User: The target is a MerR family transcriptional regulator from Gammaproteobacteria: MQSNTDLYQLNSHLISFTQICDCCELPATTLAEMLDYGVIAPSAMTITEHEALYEAECIQKVRKAARLCRDLEVNIAGAALALDLLDEINTLRERLLIVE
The starting design is an 82-residue minibinder: SLLEEAEELIEEIMRRVEEDVEEVDLKYAIKRLKKARRRVWRELRRMKREGGASEEELAERMEMLKRLIQAINYVRQLLAAQ

Computed backbone of the complex, before any changes:
């Protein structure tokens, strides 16, 4: 019984590919390219492109990638790389603050 | 390889969690698992797009992706209990 409640709560915070496109006002082809370069990845047991579900927090990452493309005039591959590097920098900074 | 790296990461994190590991390491563990999830997902997408991968190869990446998702959720539950 408790496992059903936990799974339901996890599933209720998940959104579809189409919902991300609508929320971020992006063409499906653009979001598909972001998936190809790993800007976001699925968070649910169904992980095919048509049945994959994503954490709602992915919206922020998708919007940031789109903003990087617009502001830096880079393609999605470049935005994905920038996001990866920024995340690594933030992780290293958090590790340094803990040590000190 | 990517799959070997991901498997080693899961094993390392699960071992450390069973040891007396503080919650600060749990956040770092989640970040590492999410990075591995993203890398496995990118490879799976590339293989489907390019074709030529066997069903077994695709299934291996799919299974690793599911294991990474499960590991992330498990560590997140541990972090929330802190």
């Amino acid at each position: 019984m408790q496992s059903n409640t936990d799974l339901y709560q996890l599933n209720s915070h998940l959104i579809s590919f189409t919902q991300i496109c609508d929320c971020c006002e992006l063409p499906a082809t653009t979001l598909a390219e972001m998936l190809d370069y790993g800007v976001i990845a699925p968070s649910a047991m169904t992980i095919t492109e048509h049945e994959a579900l994503y954490e709602a927090e992915c919206i922020q990452k998708v919007r940031k990638a789109a903003r990087l493309c617009r502001d830096l005039e880079v393609n999605i591959a470049g935005a994905a790389l920038a996001l990866d590097l920024l995340d690594e920098i933030n992780t290293l900074r958090e590790r340094l603050l803990i040590v000190e | 390889s990517l799959l070997e790296e991901a498997e080693e990461l899961i094993e390392e994190i699960m071992r450390r969690v069973e040891e007396d590991v503080e919650e600060v390491d749990l956040k770092y563990a989640i970040k590492r698992l999410k990075k591995a999830r993203r890398r496995v997902w990118r490879e799976l997408r590339r293989m489907k797009r390019e074709g030529g991968a066997s069903e077994e190869e695709l299934a291996e990446r799919m299974e690793m992706l599911k294991r990474l998702i499960q590991a992330i959720n498990y560590v997140r539950q541990l972090l929330a209990a802190q």
Where do they meet?

Expert: The binder's second and third helices face the target's helical L35–Y37, the G38–M45 loop and nearby E55. The site extends to a target helix carrying D84, E88, T91, E94 and R95. All structures and outcomes here are computed, not measured. Each mutant changes the binder and is compared with the baseline, the best design so far.

User: Categorise K34M with R49E: affinity-enhancing, affinity-reducing or affinity-neutral.

Expert: Affinity-reducing, by prediction, with no reliable pose. Binder K34 only grazes target E55, but R49 forms a salt bridge with target D36. Glutamate there plausibly turns attraction into repulsion, though the changes are not separated.

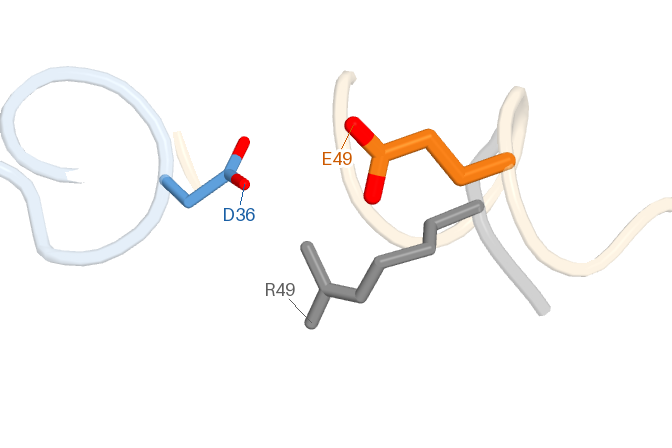
R49E beside target D36, with the old side chain gray, the new one orange and target residues blue. In every panel, a dashed line is a polar contact in that particular model; the text goes by what most predictions agree on, which may be fewer bonds.

User: Classify the effect of R38P on affinity: enhancing, neutral or detrimental?

Expert: Neutral, as modelled. Binder R38 bridges to target D84 and hydrogen-bonds to the G38 backbone, but sits near the like-charged K61. Proline loses those bonds and the pose shifts. New links, including binder R37 to target E55, may compensate.

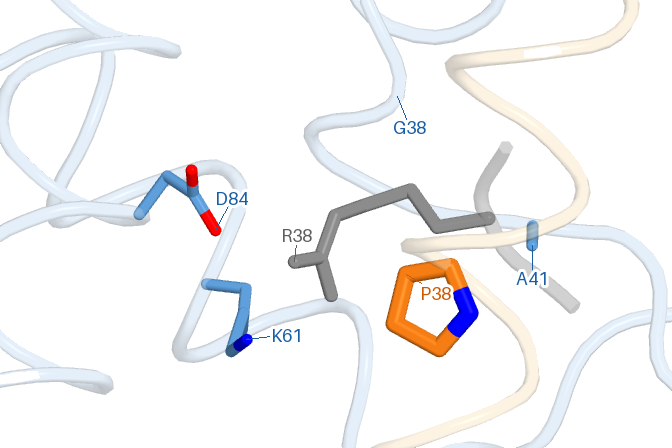
R38P with target G38, A41, K61 and D84.

User: Would K34F be a stronger or weaker candidate for binding?

Expert: Neither; it is predicted to be equivalent. The lysine hardly reaches target E55 and phenylalanine finds no lasting partner, so little seems at stake.

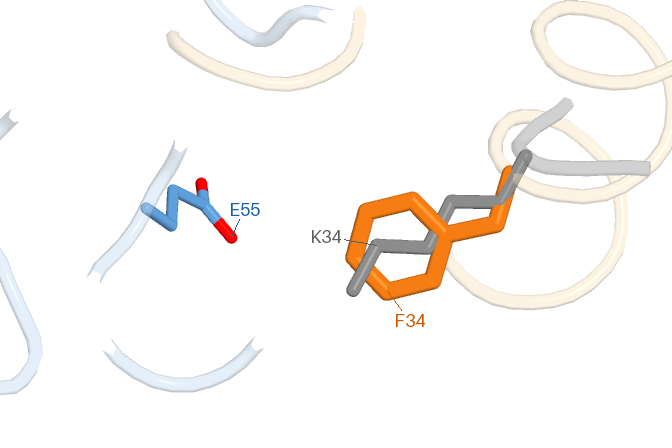
K34F near target E55.

User: How would you categorise R37D, W41M and R42I together?

Expert: Strongly affinity-reducing in the prediction, without a dependable pose. In the baseline, binder R37 hydrogen-bonds to target S43, W41 covers target A41 and P42, and R42 rests on target Y37. Disturbing all three may unseat the helix.

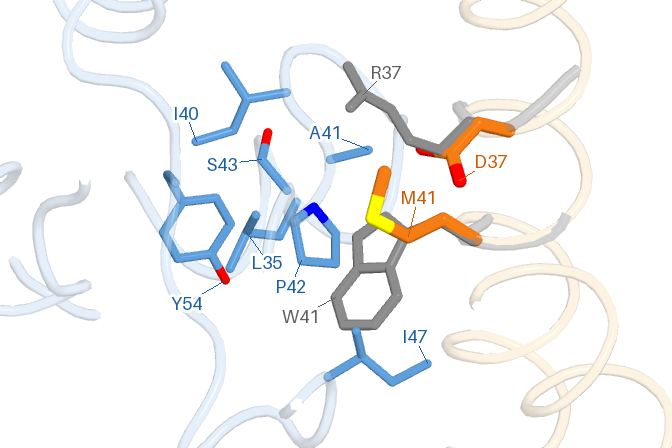
W41M and R37D laid onto the earlier pose, near target L35, A41, P42 and S43.

User: Classify R42K, R49Q and K66H.

Expert: Computed to be neutral. Binder K42 still lies against target Y37, Q49 replaces the salt bridge to target D36 with a hydrogen bond, and H66 reaches target M45. The starting design remains the baseline.

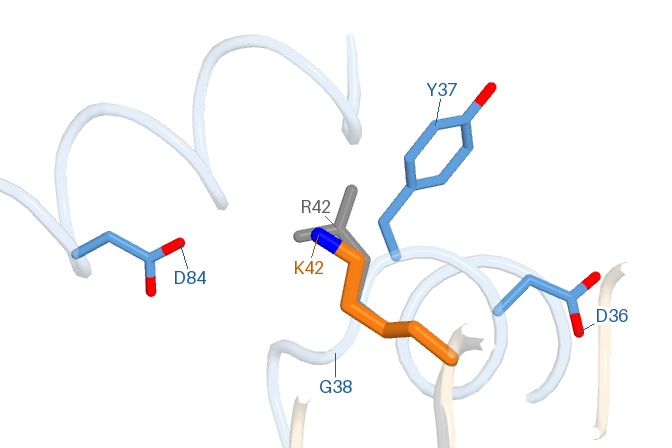
R42K with target D36, Y37 and G38.

User: Is R37H with R42A a stronger or weaker candidate?

Expert: Much stronger, the prediction suggests, and it becomes the baseline. The arginines' hydrogen bonds to target S43 and Y37 disappear, and their replacements touch only lightly. However, binder R38 now packs against target I40 and A41, and binder R46 bonds to the target's D36 backbone. Shorter side chains may let the helix settle closer, though neither change can be credited alone.

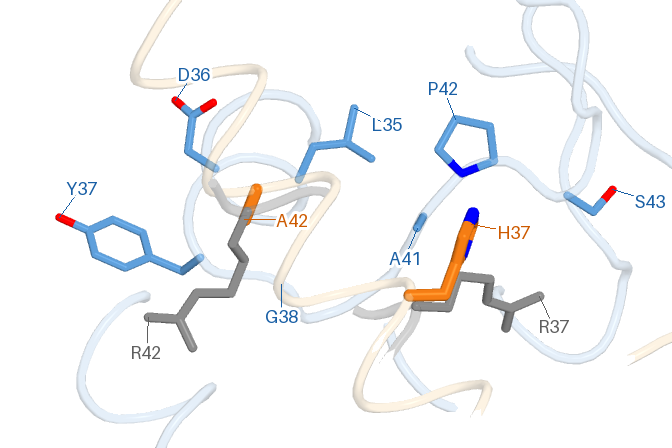
R42A and R37H with target L35–G38 and A41–S43.

User: Which category does W41Y fall into?

Expert: Affinity-enhancing, as predicted, and it is carried forward. Tryptophan contacts target A41, P42 and I47. Tyrosine keeps A41 and P42, leaves I47, and adds L35 and M45. The smaller ring seems to fit this hydrophobic patch better.

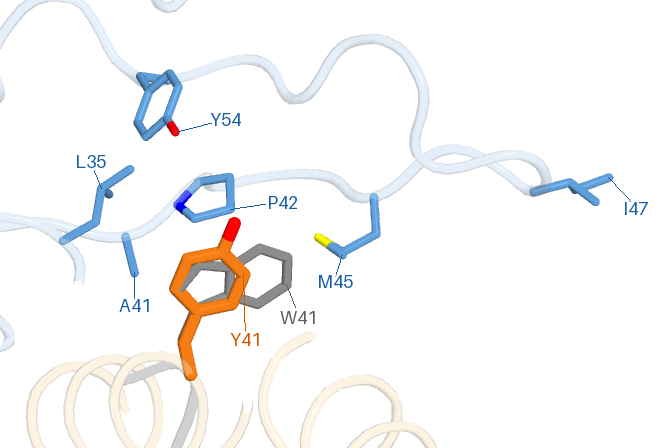
W41Y among target L35, A41, P42, M45 and I47.

User: Classify D25Y, A42N and I69P together.

Expert: Highly detrimental in the model, with the pose left uncertain. Binder D25 can no longer pair with target R95, asparagine adds bulk where A42 meets target D36, and proline may distort the third helix. Any of these could be responsible.

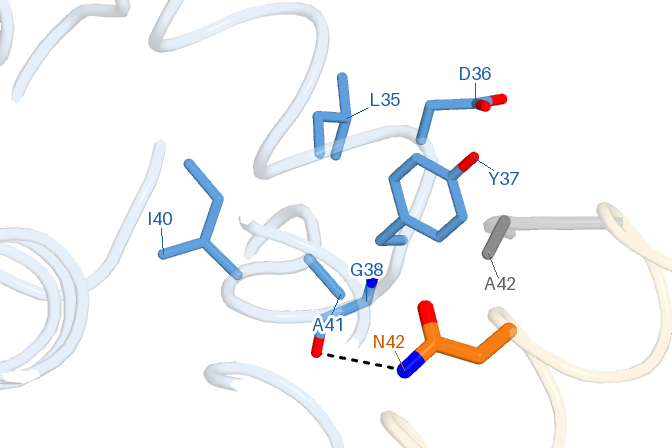
A42N beside target L35, D36, Y37 and G38.

User: Would A42L, R45L and R49F make a stronger or weaker candidate?

Expert: Far weaker, by prediction, and no convincing pose emerges. Binder R45 and R49 both form salt bridges with target D36, and A42 packs against it. Large hydrophobic groups probably leave that carboxylate crowded and unpaired.

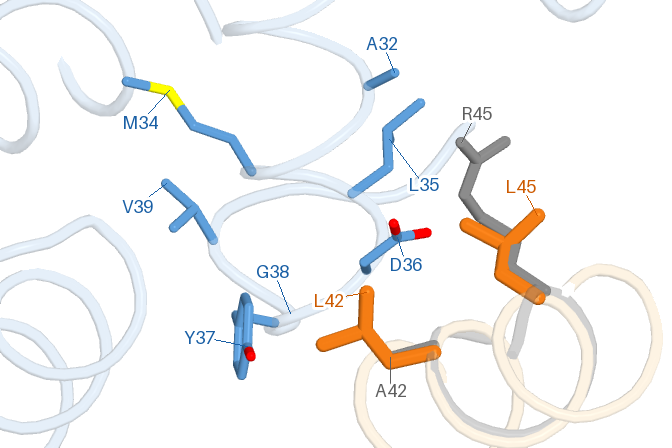
R45L and A42L laid onto the earlier pose, near target A32, L35 and D36.

User: Categorise H37W, R38E and R45K.

Expert: Predicted to be sharply affinity-reducing, with no settled pose. Binder position 38 now offers an acid to its former partner, target D84. Tryptophan also adds bulk beside target A41 and P42, and lysine alters the link to target D36, so the cause is unresolved.

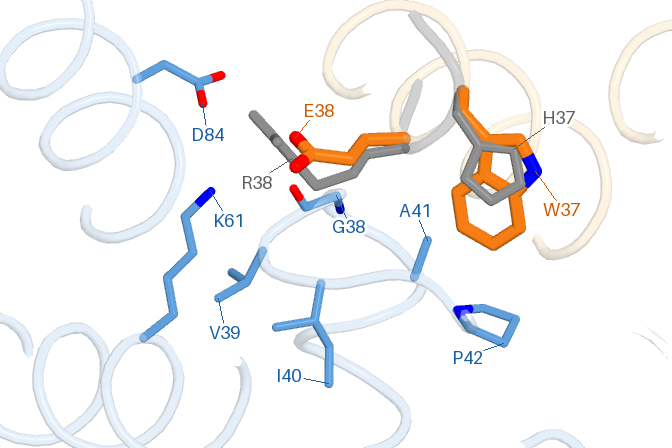
R38E and H37W laid onto the earlier pose, near target G38, A41, P42, K61 and D84.

User: How do Y41W, A42R and R45Q classify?

Expert: Very detrimental, as computed. Binder W41 misses target M45, and Q45 lacks the salt bridge to target D36. R42 reaches target D84, but the pose shifts, separating binder D25 from target R95 and binder R38 from target G38.

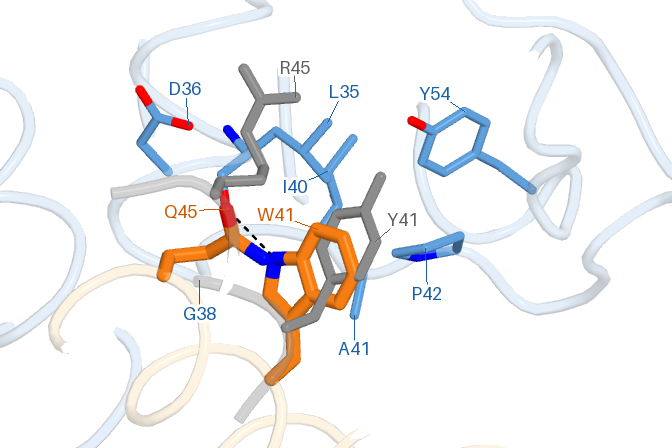
Y41W and R45Q with target L35, D36, A41 and P42.

User: Stronger or weaker with Y41L and A42L?

Expert: Expected to be much weaker, with no trustworthy pose. Leucine may cover the target's L35, A41, P42 and M45 less well than tyrosine, while being too large for alanine's place against target D36.

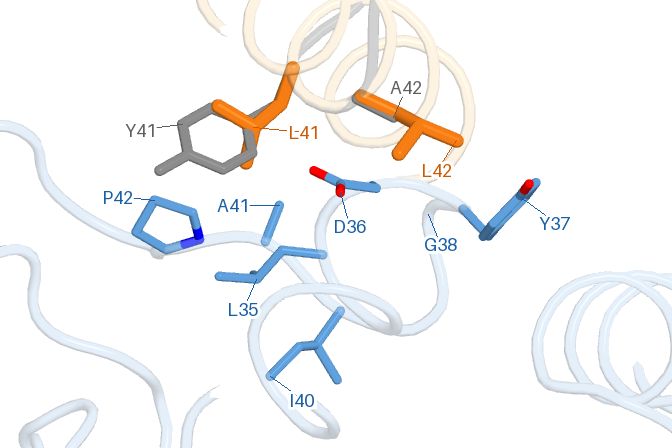
Y41L and A42L laid onto the earlier pose, near target L35, D36, A41 and P42.

User: Categorise E43Q, L65A and R76K.

Expert: Affinity-enhancing in the prediction, making this the new baseline. Binder position 43 has no stable contact before or after, and K76 preserves the salt bridge to target E55. Binder A65 and M62 now meet target M45, while H37 packs against target A41 and P42. Trimming L65 may permit a closer fit, but that change is not isolated.

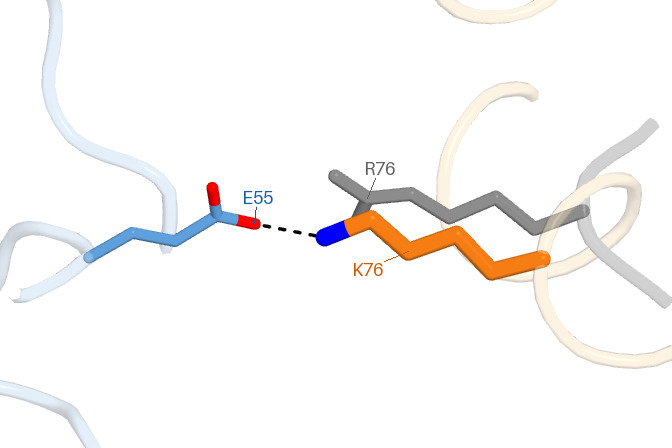
R76K with target E55.

User: Classify R38Y with A42R.

Expert: Modelled as strongly detrimental. Binder Y38 keeps the packing but loses the bonds to target D84 and G38. R42 hydrogen-bonds to the target's D36 backbone while binder R46 lets go of it. Since R38P is tolerated in the starting design, the restored bulk at 42 may matter here.

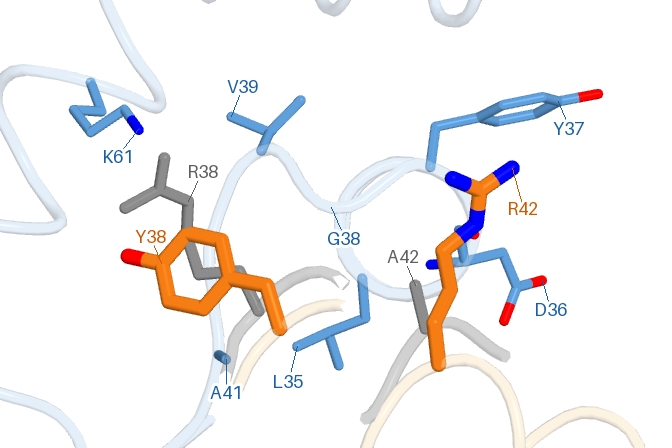
R38Y and A42R with target D36, Y37, G38 and A41.

User: Would K48G, R49Q and I69L give a stronger or weaker candidate?

Expert: Neither; the prediction is about level. Binder K48 has little contact to lose, Q49 again hydrogen-bonds to target D36, and L69 keeps target S43 while leaving M45. The baseline stays.

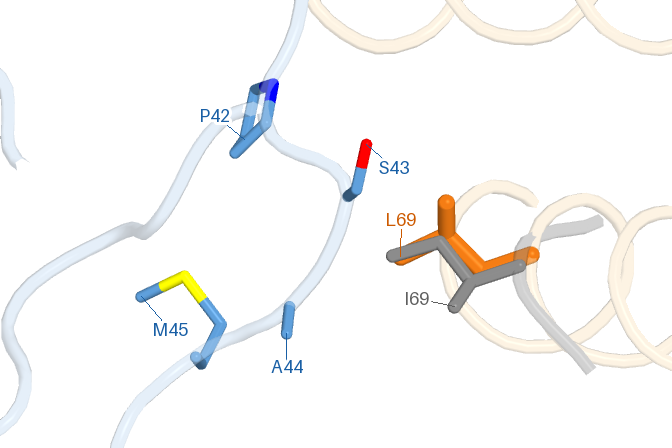
I69L beside target S43 and M45.

User: Categorise R45K alone.

Expert: Affinity-reducing, according to the model. Lysine retains arginine's contacts with target A32, L35 and D36 and even adds a salt bridge to target E49, so the contacts do not explain the decline. Arginine's broad, flat charged group may simply fit better.

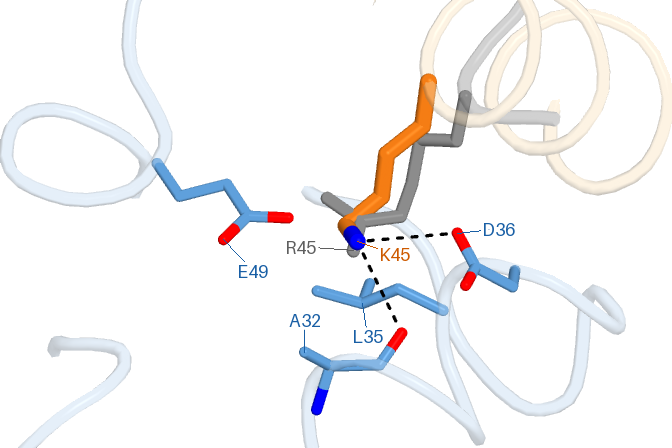
R45K with target A32, L35, D36 and E49.

User: How would you classify M62R?

Expert: Neutral, by prediction. Arginine leaves target M45 and just brushes I47, and binder H37 loosens from target A41 and P42. These contacts appear dispensable.

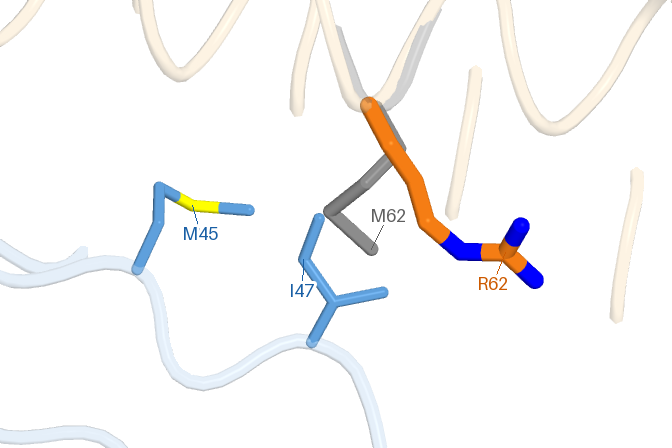
M62R near target M45 and I47.

User: Is Y41W with K76A stronger or weaker?

Expert: Weaker, the model suggests. Tryptophan loses tyrosine's contact with target L35, consistent with the earlier single change. Alanine also gives up the salt bridge to target E55, which may add to the cost.

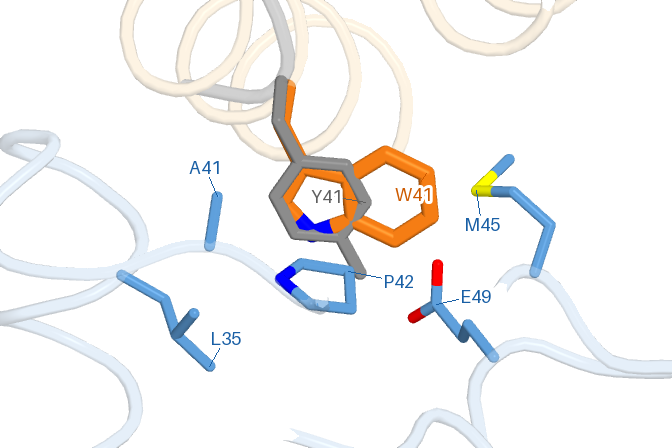
Y41W with target L35, A41, P42 and M45.

User: Categorise K31H, H37F and Y41W.

Expert: Computed to be affinity-reducing. Binder H31 trades bonds to target T91 and E94 for one to E88. F37 and W41 both reach target I47 in a shifted pose, and W41 leaves target L35, A41 and M45. The larger rings may displace the helix.

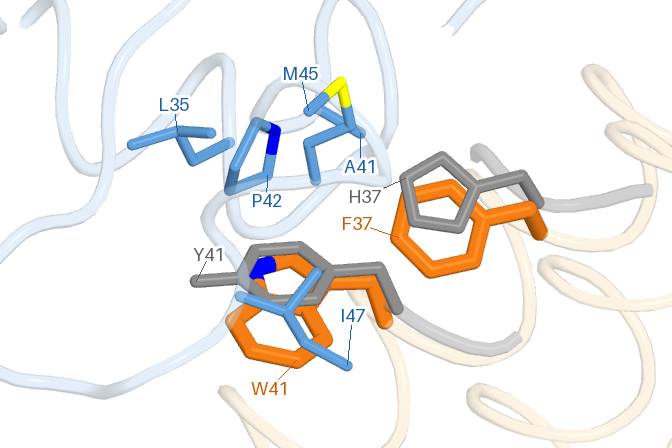
Y41W and H37F with target L35, A41, P42, M45 and I47.

User: Which design comes out best overall?

Expert: The one carrying R37H, W41Y, R42A, E43Q, L65A and R76K, predicted to be far better than the start and to have a confident interface: SLLEEAEELIEEIMRRVEEDVEEVDLKYAIKRLKKAHRRVYAQLRRMKREGGASEEELAERMEMAKRLIQAINYVKQLLAAQ

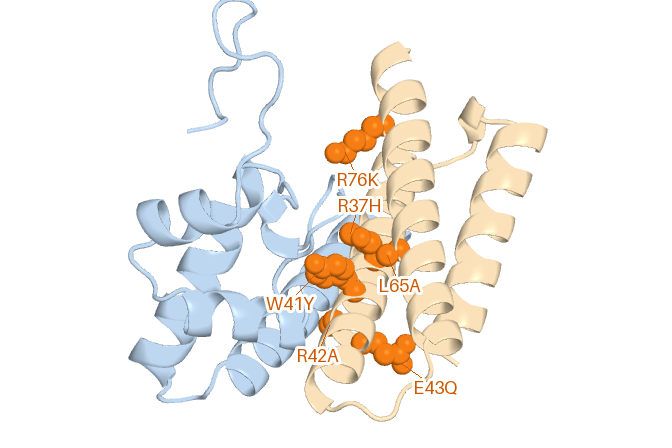
The final complex, with the target pale blue, the binder pale orange and side chains that differ from the start as orange spheres.

User: What does this target want from a binder?

Expert: The predictions favor a closely seated second helix, with tyrosine rather than tryptophan at binder position 41 covering target L35, A41, P42 and M45. Beside it, they favor histidine at 37 paired with alanine at 42. Target D36 suits arginine over lysine at binder 45, with arginine or glutamine at 49.

Around that core, the favored design matches charges: binder R38 with target D84, K31 with target E94, K34 and K76 with target E55, and D25 with target R95. Binder Y28 rests on target T91 and R95, and A65 and I69 on target M45. Positions 34 and 62 tolerate the single changes tried.

The predictions argue against enlarging A42, putting acids opposite target D36 or D84, and surrounding D36 with hydrophobic groups, although those warnings all come from combined changes.